The target is a LysR family transcriptional regulator from Vagococcus, possibly just one domain of it.

Target sequence: MVVVTDHEKRFGYSLNLKLSTDKPFFGPGVIELLDRICETKSINSAAKGMGMSYNKAWRILKRAEQEIGYPLIITNIGGANGGGSIVTEEGKCLMKKYQLFQQKTYEVVDEYFNDIFAKELEW

Starting binder: EVRFKFRISDKGDKLYIHITIYIPLPRDNGLYIYLTLTIMARLPADEKKEDKLKKFKEAAKEFFFKVLIEFLKFLKAQ

Computed backbone of the complex, before any changes:
């Protein structure tokens, strides 16, 4: 979620972009979880870094896979490390597409907000 | 087909317009982009709310349509 507000200004906005079916299933929280898995190769470590339980992180990931229709994570049952996890190539592609949409959304919204609200309106 | 909802609320000296936009992706699997956008305006307590709310709604409507057009152009280019 991108929030652009200033306490001293008359106008502000906030913005949140997600992928959805009947309910949202993929957005900033899932992106952060996947990023942390890329870095740590561990769902448990990623969940801890976000202040959530392993079970909650697992459910979030499994629901996202169900809704998008392909695996986002591959879990290696290796035993020694308690299993490692990596993000699939499809998962990385989805993350990149989301991040591009997020960036474009912010650019468009910020430009038009400033044109209409922050510069031209008098109260 | 694109769908949207507007909701207006106020809290203290602030007015909010909440915009939710559902943009279907090209696949026929019920997948959408779900975009929420909240616009806030500060309204001092002594000012006429009706005039300010009307101007705020008109500005928000213009803003919404401009953003939507750019999104549709971006999606078409994909």

All structures and binding outcomes here are computed predictions, and none has been measured.

## Aspartate at 40

True or false: is changing the binder's methionine 40 to aspartate predicted to improve on the reference, our best design so far and for now the starting one? False, it does far worse. Met40 sits in the binder's third strand, which pairs with a target strand, and both packs against and hydrogen bonds to the target's Gly12. With aspartate the pose shifts, and the backbone bonds to the target's Ser14 instead. A short, charged side chain probably makes a poor cover for glycine.

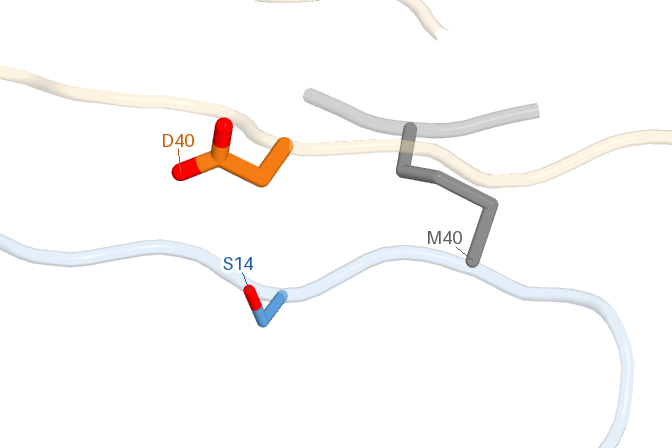
Methionine 40 to aspartate near the target's Ser14, with the old binder laid onto the new pose, the old side chain gray, the new orange and target residues blue. Here and below, any dashes link polar atoms that lie close in one sampled model; only those that persist from model to model count as bonds in the text.

## Leucine at 56

Does the phenylalanine 56 to leucine variant gain or lose predicted affinity against the reference? It loses. From the binder's helix, leucine still reaches the target's Phe11, Phe117 and Trp123, but binder residues 40, 41 and 59 each give up a contact. This aromatic cluster seems to need the breadth of a ring.

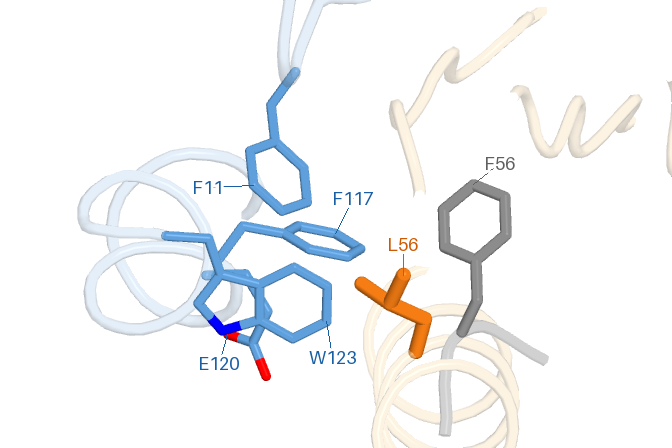
Phenylalanine 56 to leucine, with the target's Phe11, Phe117 and Trp123.

## Positions 31, 39, 42 and 74

Do leucine 31 to lysine, isoleucine 39 to asparagine, arginine 42 to glutamate and phenylalanine 74 to tryptophan together weaken predicted binding? Yes, greatly, and no reliable complex emerges. In the reference, Leu31, Ile39 and Phe74 rest on the target's Phe25, Phe117 and Phe101 respectively, while Arg42 hydrogen bonds to the target's backbone. Making two hydrophobic contacts polar may be costly, but we cannot single out one mutation.

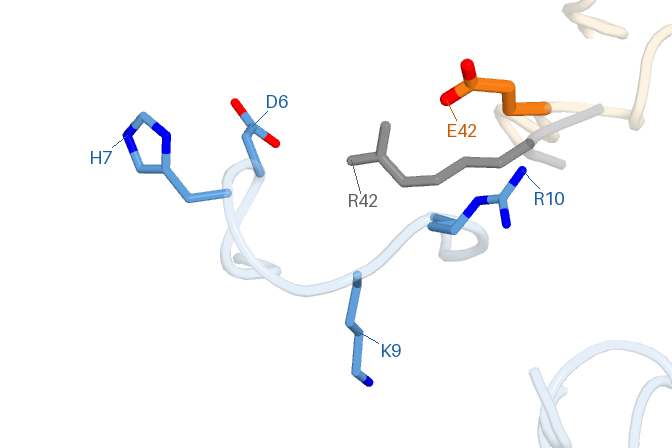
Arginine 42 to glutamate, with the target's His7, Lys9 and Arg10.

## Positions 38, 40, 41 and 59

Would threonine 38 to isoleucine, methionine 40 to tyrosine, alanine 41 to phenylalanine and alanine 59 to lysine be expected to favor binding? No, they strongly disfavor it. Ile38 keeps its backbone pairing, Tyr40 reaches the target's Thr5 and Tyr13, and Lys59 forms a salt bridge with the target's Glu120. Yet position 41 loses the target's Trp123. Perhaps the larger side chains crowd this end of the interface, though their effects cannot be separated.

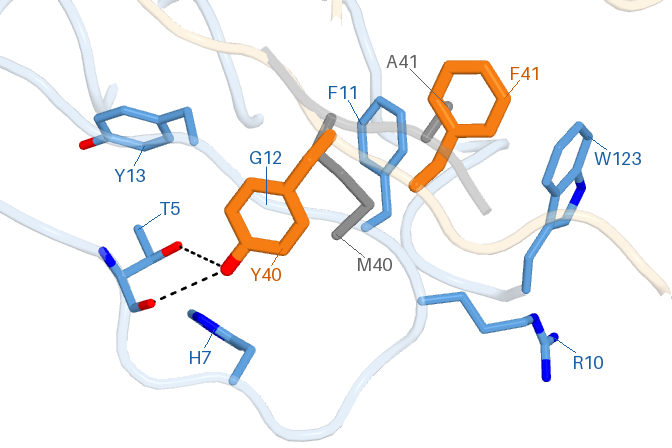
Methionine 40 to tyrosine and alanine 41 to phenylalanine, with the target's Thr5, Phe11, Gly12, Tyr13 and Trp123.

## Glutamate at 78

True or false: is the glutamine 78 to glutamate variant predicted to outperform the reference? False, it underperforms. Neither side chain at the binder's tip holds a lasting contact with the target. Elsewhere, the binder's Leu75 leaves the target's Phe101 while its Phe71 reaches it. The contacts offer no clear explanation.

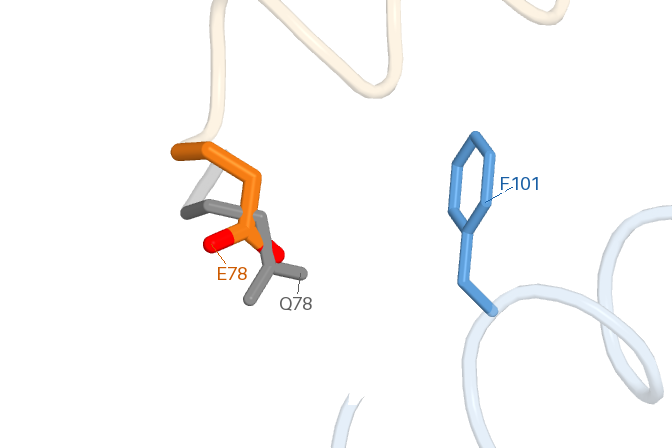
Glutamine 78 to glutamate, with the target's Phe101.

## Phenylalanine at 55

Can you tell whether lysine 55 to phenylalanine raises or lowers predicted affinity? It lowers it. Lys55, on the binder's helix, only grazes the target's Glu122. The ring settles against the target's Glu120, while the binder's Phe56 and Ala59 lose the target's Trp123 and Leu121, respectively. An acidic neighbor is probably poor compensation for those hydrophobic partners.

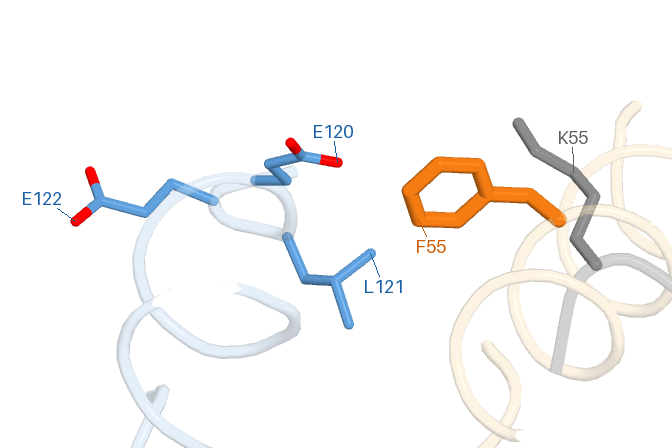
Lysine 55 to phenylalanine, with the target's Glu120, Leu121 and Glu122.

## Glutamate at 56

Does phenylalanine 56 to glutamate make a weaker binder in the prediction? Yes, much weaker, with no dependable placement on the target. Even leucine falls short among the target's Phe11, Phe117 and Trp123. Glutamate removes the ring and adds a charge that is presumably expensive to bury.

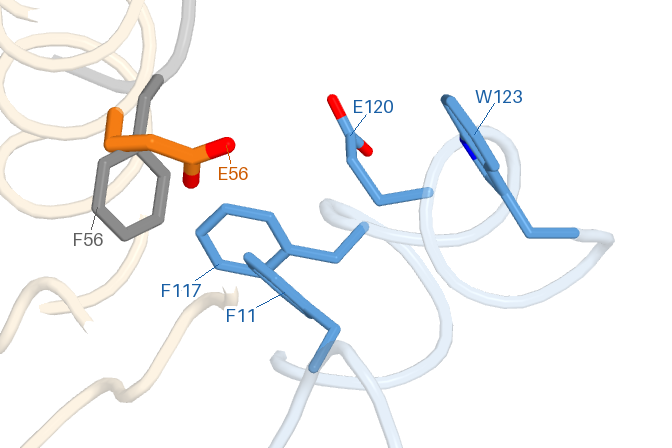
Phenylalanine 56 to glutamate, with the target's Phe11, Phe117 and Trp123.

## Positions 52, 56, 60 and 67

Relative to the reference, would lysine 52 to tyrosine, phenylalanine 56 to tyrosine, alanine 60 to leucine and valine 67 to tyrosine favor predicted binding? No, they disfavor it heavily. Tyr52 and Tyr56 both lose the target's Trp123, and Tyr56 also loses Phe11. Leu60 finds no steady partner, and Tyr67 keeps the target's Tyr112 but loses Val109. Together, these enlargements may be too much for the helix face.

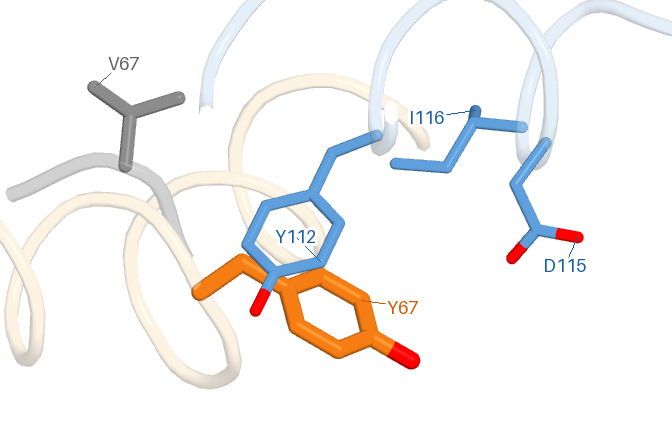
Valine 67 to tyrosine near the target's Tyr112, Asp115 and Ile116, with the old binder laid onto the new pose.

## Positions 31, 36, 42 and 74

Is a variant with leucine 31 to serine, threonine 36 to leucine, arginine 42 to histidine and phenylalanine 74 to tyrosine expected to beat the reference? No, it falls behind. Ser31 merely brushes the target's Phe25, while Tyr74 keeps the old ring's partners. The strands stay paired, but Leu36 drops an extra hydrogen bond to the target's Asn16, and His42 drops those to the target's His7 and Lys9. Several small losses may add up.

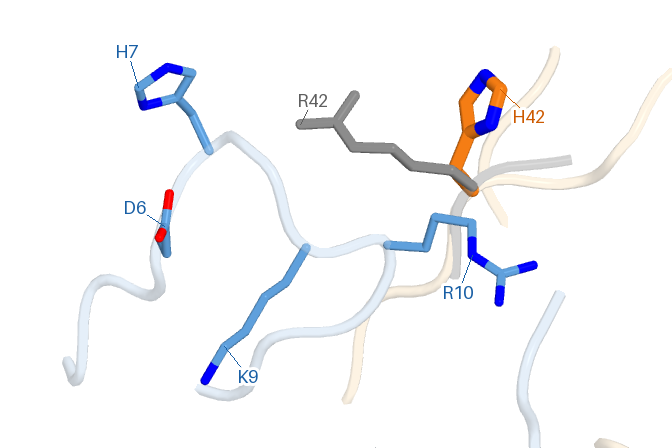
Arginine 42 to histidine, with the target's His7, Lys9 and Arg10.

## Isoleucine at 62

Does glutamate 62 to isoleucine gain or lose predicted affinity? Neither. Glu62, on the binder's helix, lies against the target's Ile116, which isoleucine hardly reaches. A hydrophobic replacement brings no closer fit, and the tie suggests this contact matters little.

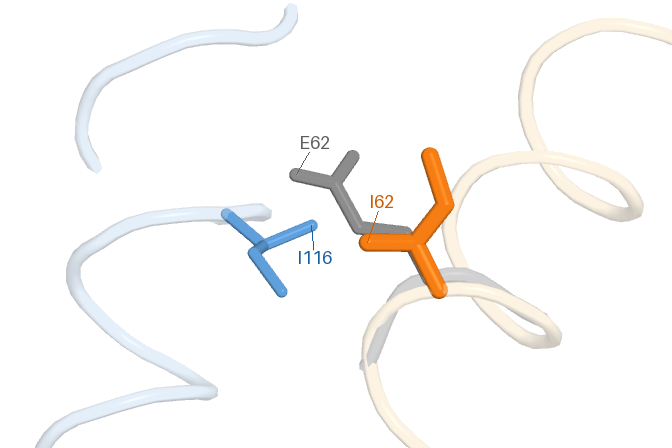
Glutamate 62 to isoleucine, with the target's Ile116.

## Arginine at 40

True or false: does methionine 40 to arginine weaken modelled binding? True. Arginine keeps the backbone bond to the target's Gly12 and adds a bond to the backbone of its Lys9, but no longer packs over the glycine. Both charges have now fared poorly here, suggesting that an uncharged covering surface matters more than another hydrogen bond.

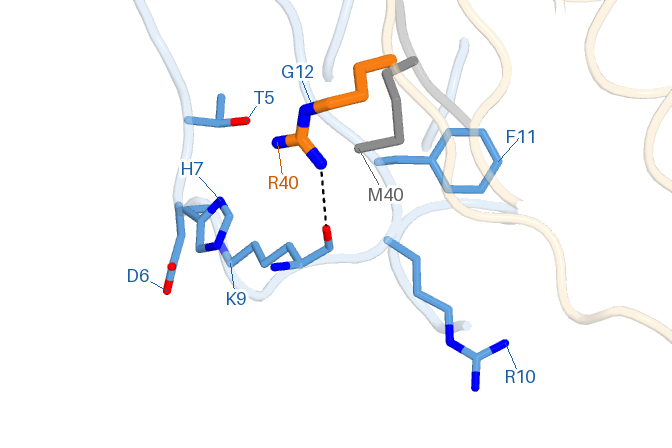
Methionine 40 to arginine, with the target's Lys9, Arg10, Phe11 and Gly12.

## Phenylalanine at 52

Would lysine 52 to phenylalanine be expected to favor binding? Yes, and this variant becomes the reference. Lys52 touches the target's Trp123 and bonds to its backbone. Phenylalanine gives up that bond but packs against the target's Arg10, Phe11 and Trp123, and the binder's Lys55 and Ala59 now meet Trp123 too. The ring appears to complete the aromatic cluster. Tyrosine made no such contacts here, though it came with three other mutations.

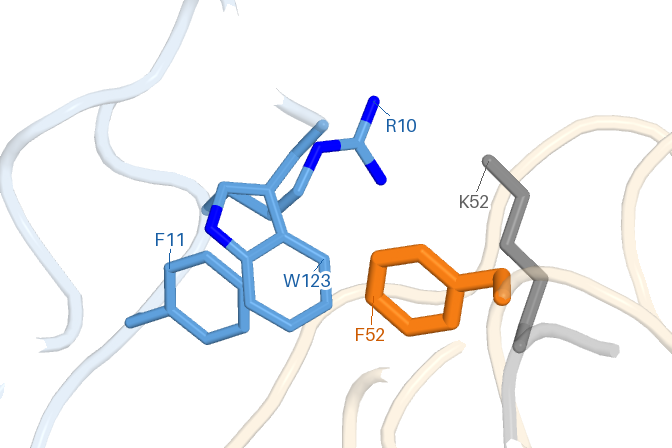
Lysine 52 to phenylalanine, with the target's Arg10, Phe11 and Trp123.

## Positions 33, 35, 62 and 67

Are isoleucine 33 to tyrosine, leucine 35 to tyrosine, glutamate 62 to threonine and valine 67 to glutamine predicted to outdo the new reference? No, they do far worse, leaving the pose uncertain. The binder's Ile33 and Leu35 normally share the target's Leu17, and its Val67 meets the target's Val109 and Tyr112. Bulky rings and a polar amide plausibly disrupt this hydrophobic core, but the blame cannot be divided.

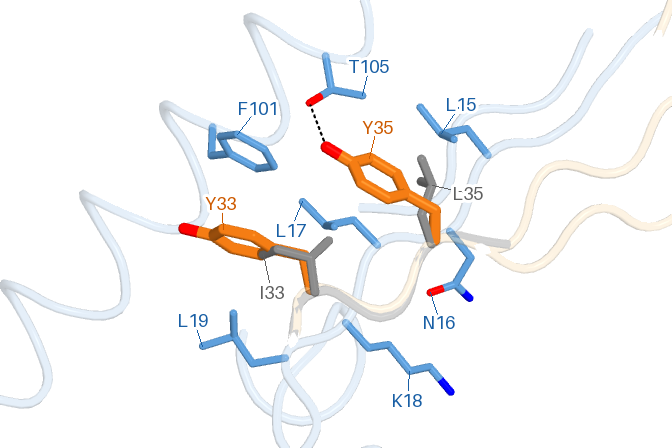
Isoleucine 33 and leucine 35 to tyrosine, with the target's Leu15, Leu17, Phe101 and Thr105.

## Leucine at 34

Which way does predicted affinity move with tyrosine 34 to leucine? It stays about level. Leucine keeps the backbone bond and packing with the target's Lys18, while losing its Pro24. This strand position apparently does not need a ring. The reference is unchanged.

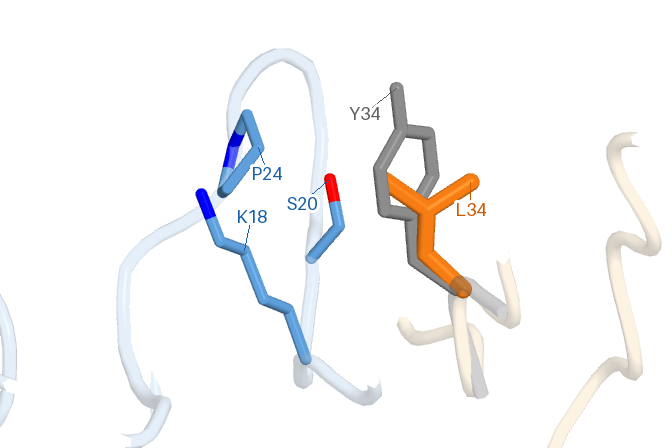
Tyrosine 34 to leucine, with the target's Lys18, Ser20 and Pro24.

## Positions 33, 34, 40 and 71

Do isoleucine 33 to valine, tyrosine 34 to leucine, methionine 40 to tyrosine and phenylalanine 71 to leucine weaken predicted binding? No, they strengthen it, and all four join Phe52 in the reference. Val33 keeps the target's Leu17 and Phe101, and Leu34 touches its Pro24. Tyr40 covers the target's Gly12 and adds Phe11. Leu71 trades the target's Leu17 for Phe101 and Val108, keeping Thr105.

Smaller core residues may let the surfaces settle together, but no single mutation earns the credit. Leu34 alone is neutral, and Tyr40 also appears in an earlier variant that fares badly.

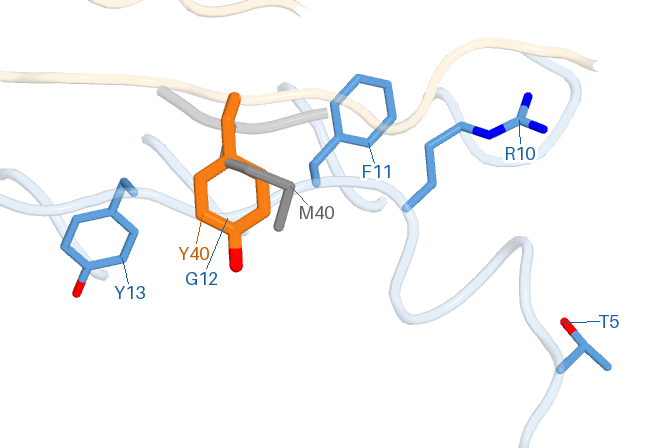
Methionine 40 to tyrosine, with the target's Phe11, Gly12 and Tyr13.

## Histidine at 59

Would alanine 59 to histidine favor binding in the prediction? No, binding is essentially unaffected, so the reference stands. Histidine keeps the target's Phe117 and Trp123 and adds its Ile116. There seems to be room on this part of the helix, but little reward for filling it.

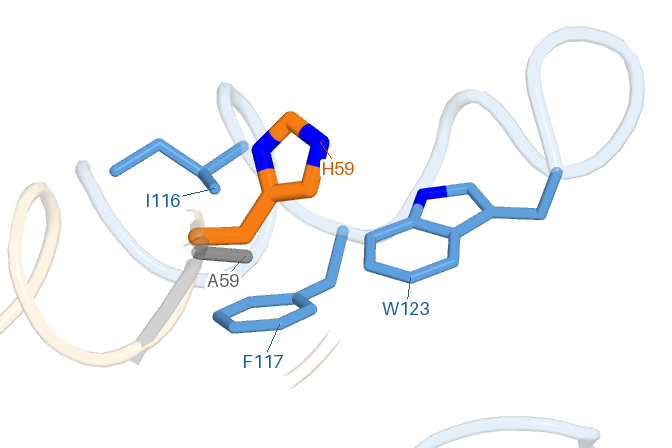
Alanine 59 to histidine, with the target's Ile116, Phe117 and Trp123.

## Phenylalanine at 41

True or false: is the alanine 41 to phenylalanine variant predicted to outperform the reference? False, it underperforms. The ring keeps the target's Phe11 and adds its Leu121, but the binder's Phe52 loses Phe11, and its Ile39 trades the target's Phe117 for Phe113. The extra bulk probably displaces useful neighbors, which may also apply to the earlier variant carrying Phe41.

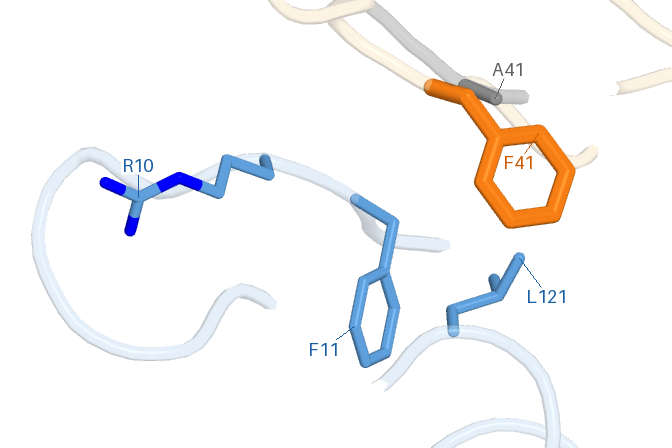
Alanine 41 to phenylalanine, with the target's Arg10, Phe11 and Leu121.

## What the target wants

The best design carries Val33, Leu34, Tyr40, Phe52 and Leu71. It is predicted to bind far better than the starting binder, with a confidently modelled interface.

Final binder: EVRFKFRISDKGDKLYIHITIYIPLPRDNGLYVLLTLTIYARLPADEKKEDFLKKFKEAAKEFFFKVLIELLKFLKAQ

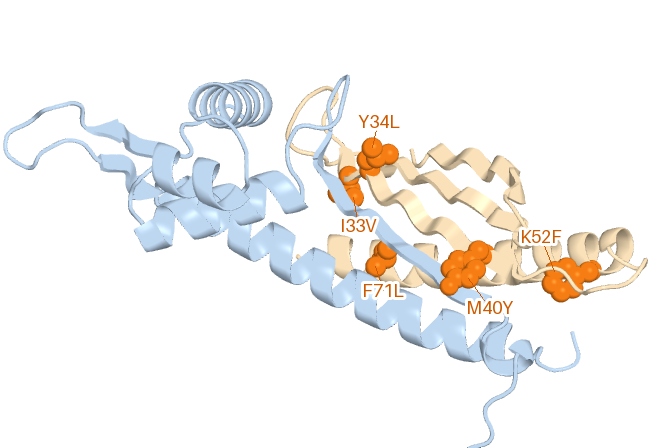
The final complex, with the target pale blue, the binder pale orange and side chains that differ from the start as orange spheres.

The predictions favor a binder strand whose even positions, 32 to 42, pair with the target's backbone from Ser20 to Arg10. Between them, aliphatic residues at 33, 35, 37 and 39 meet hydrophobic target surfaces. Position 40 does best with a sizeable uncharged side chain over the target's Gly12, and 41 with small alanine.

On the binder's helix, the predictions favor phenylalanine at 52 and 56, against the target's Phe11, Phe117 and Trp123. The binder's Phe63, Val67, Leu71, Phe74 and Leu75 continue the hydrophobic face along the target's helix, though none is tested alone. Positions 34, 59 and 62 tolerate the single mutations tried there.

The predictions disfavor charge at 40 or 56, a smaller residue at 56, phenylalanine at 41 or 55, and combinations that make the core bulkier or more polar. A new contact seems to help only when the surrounding packing largely survives.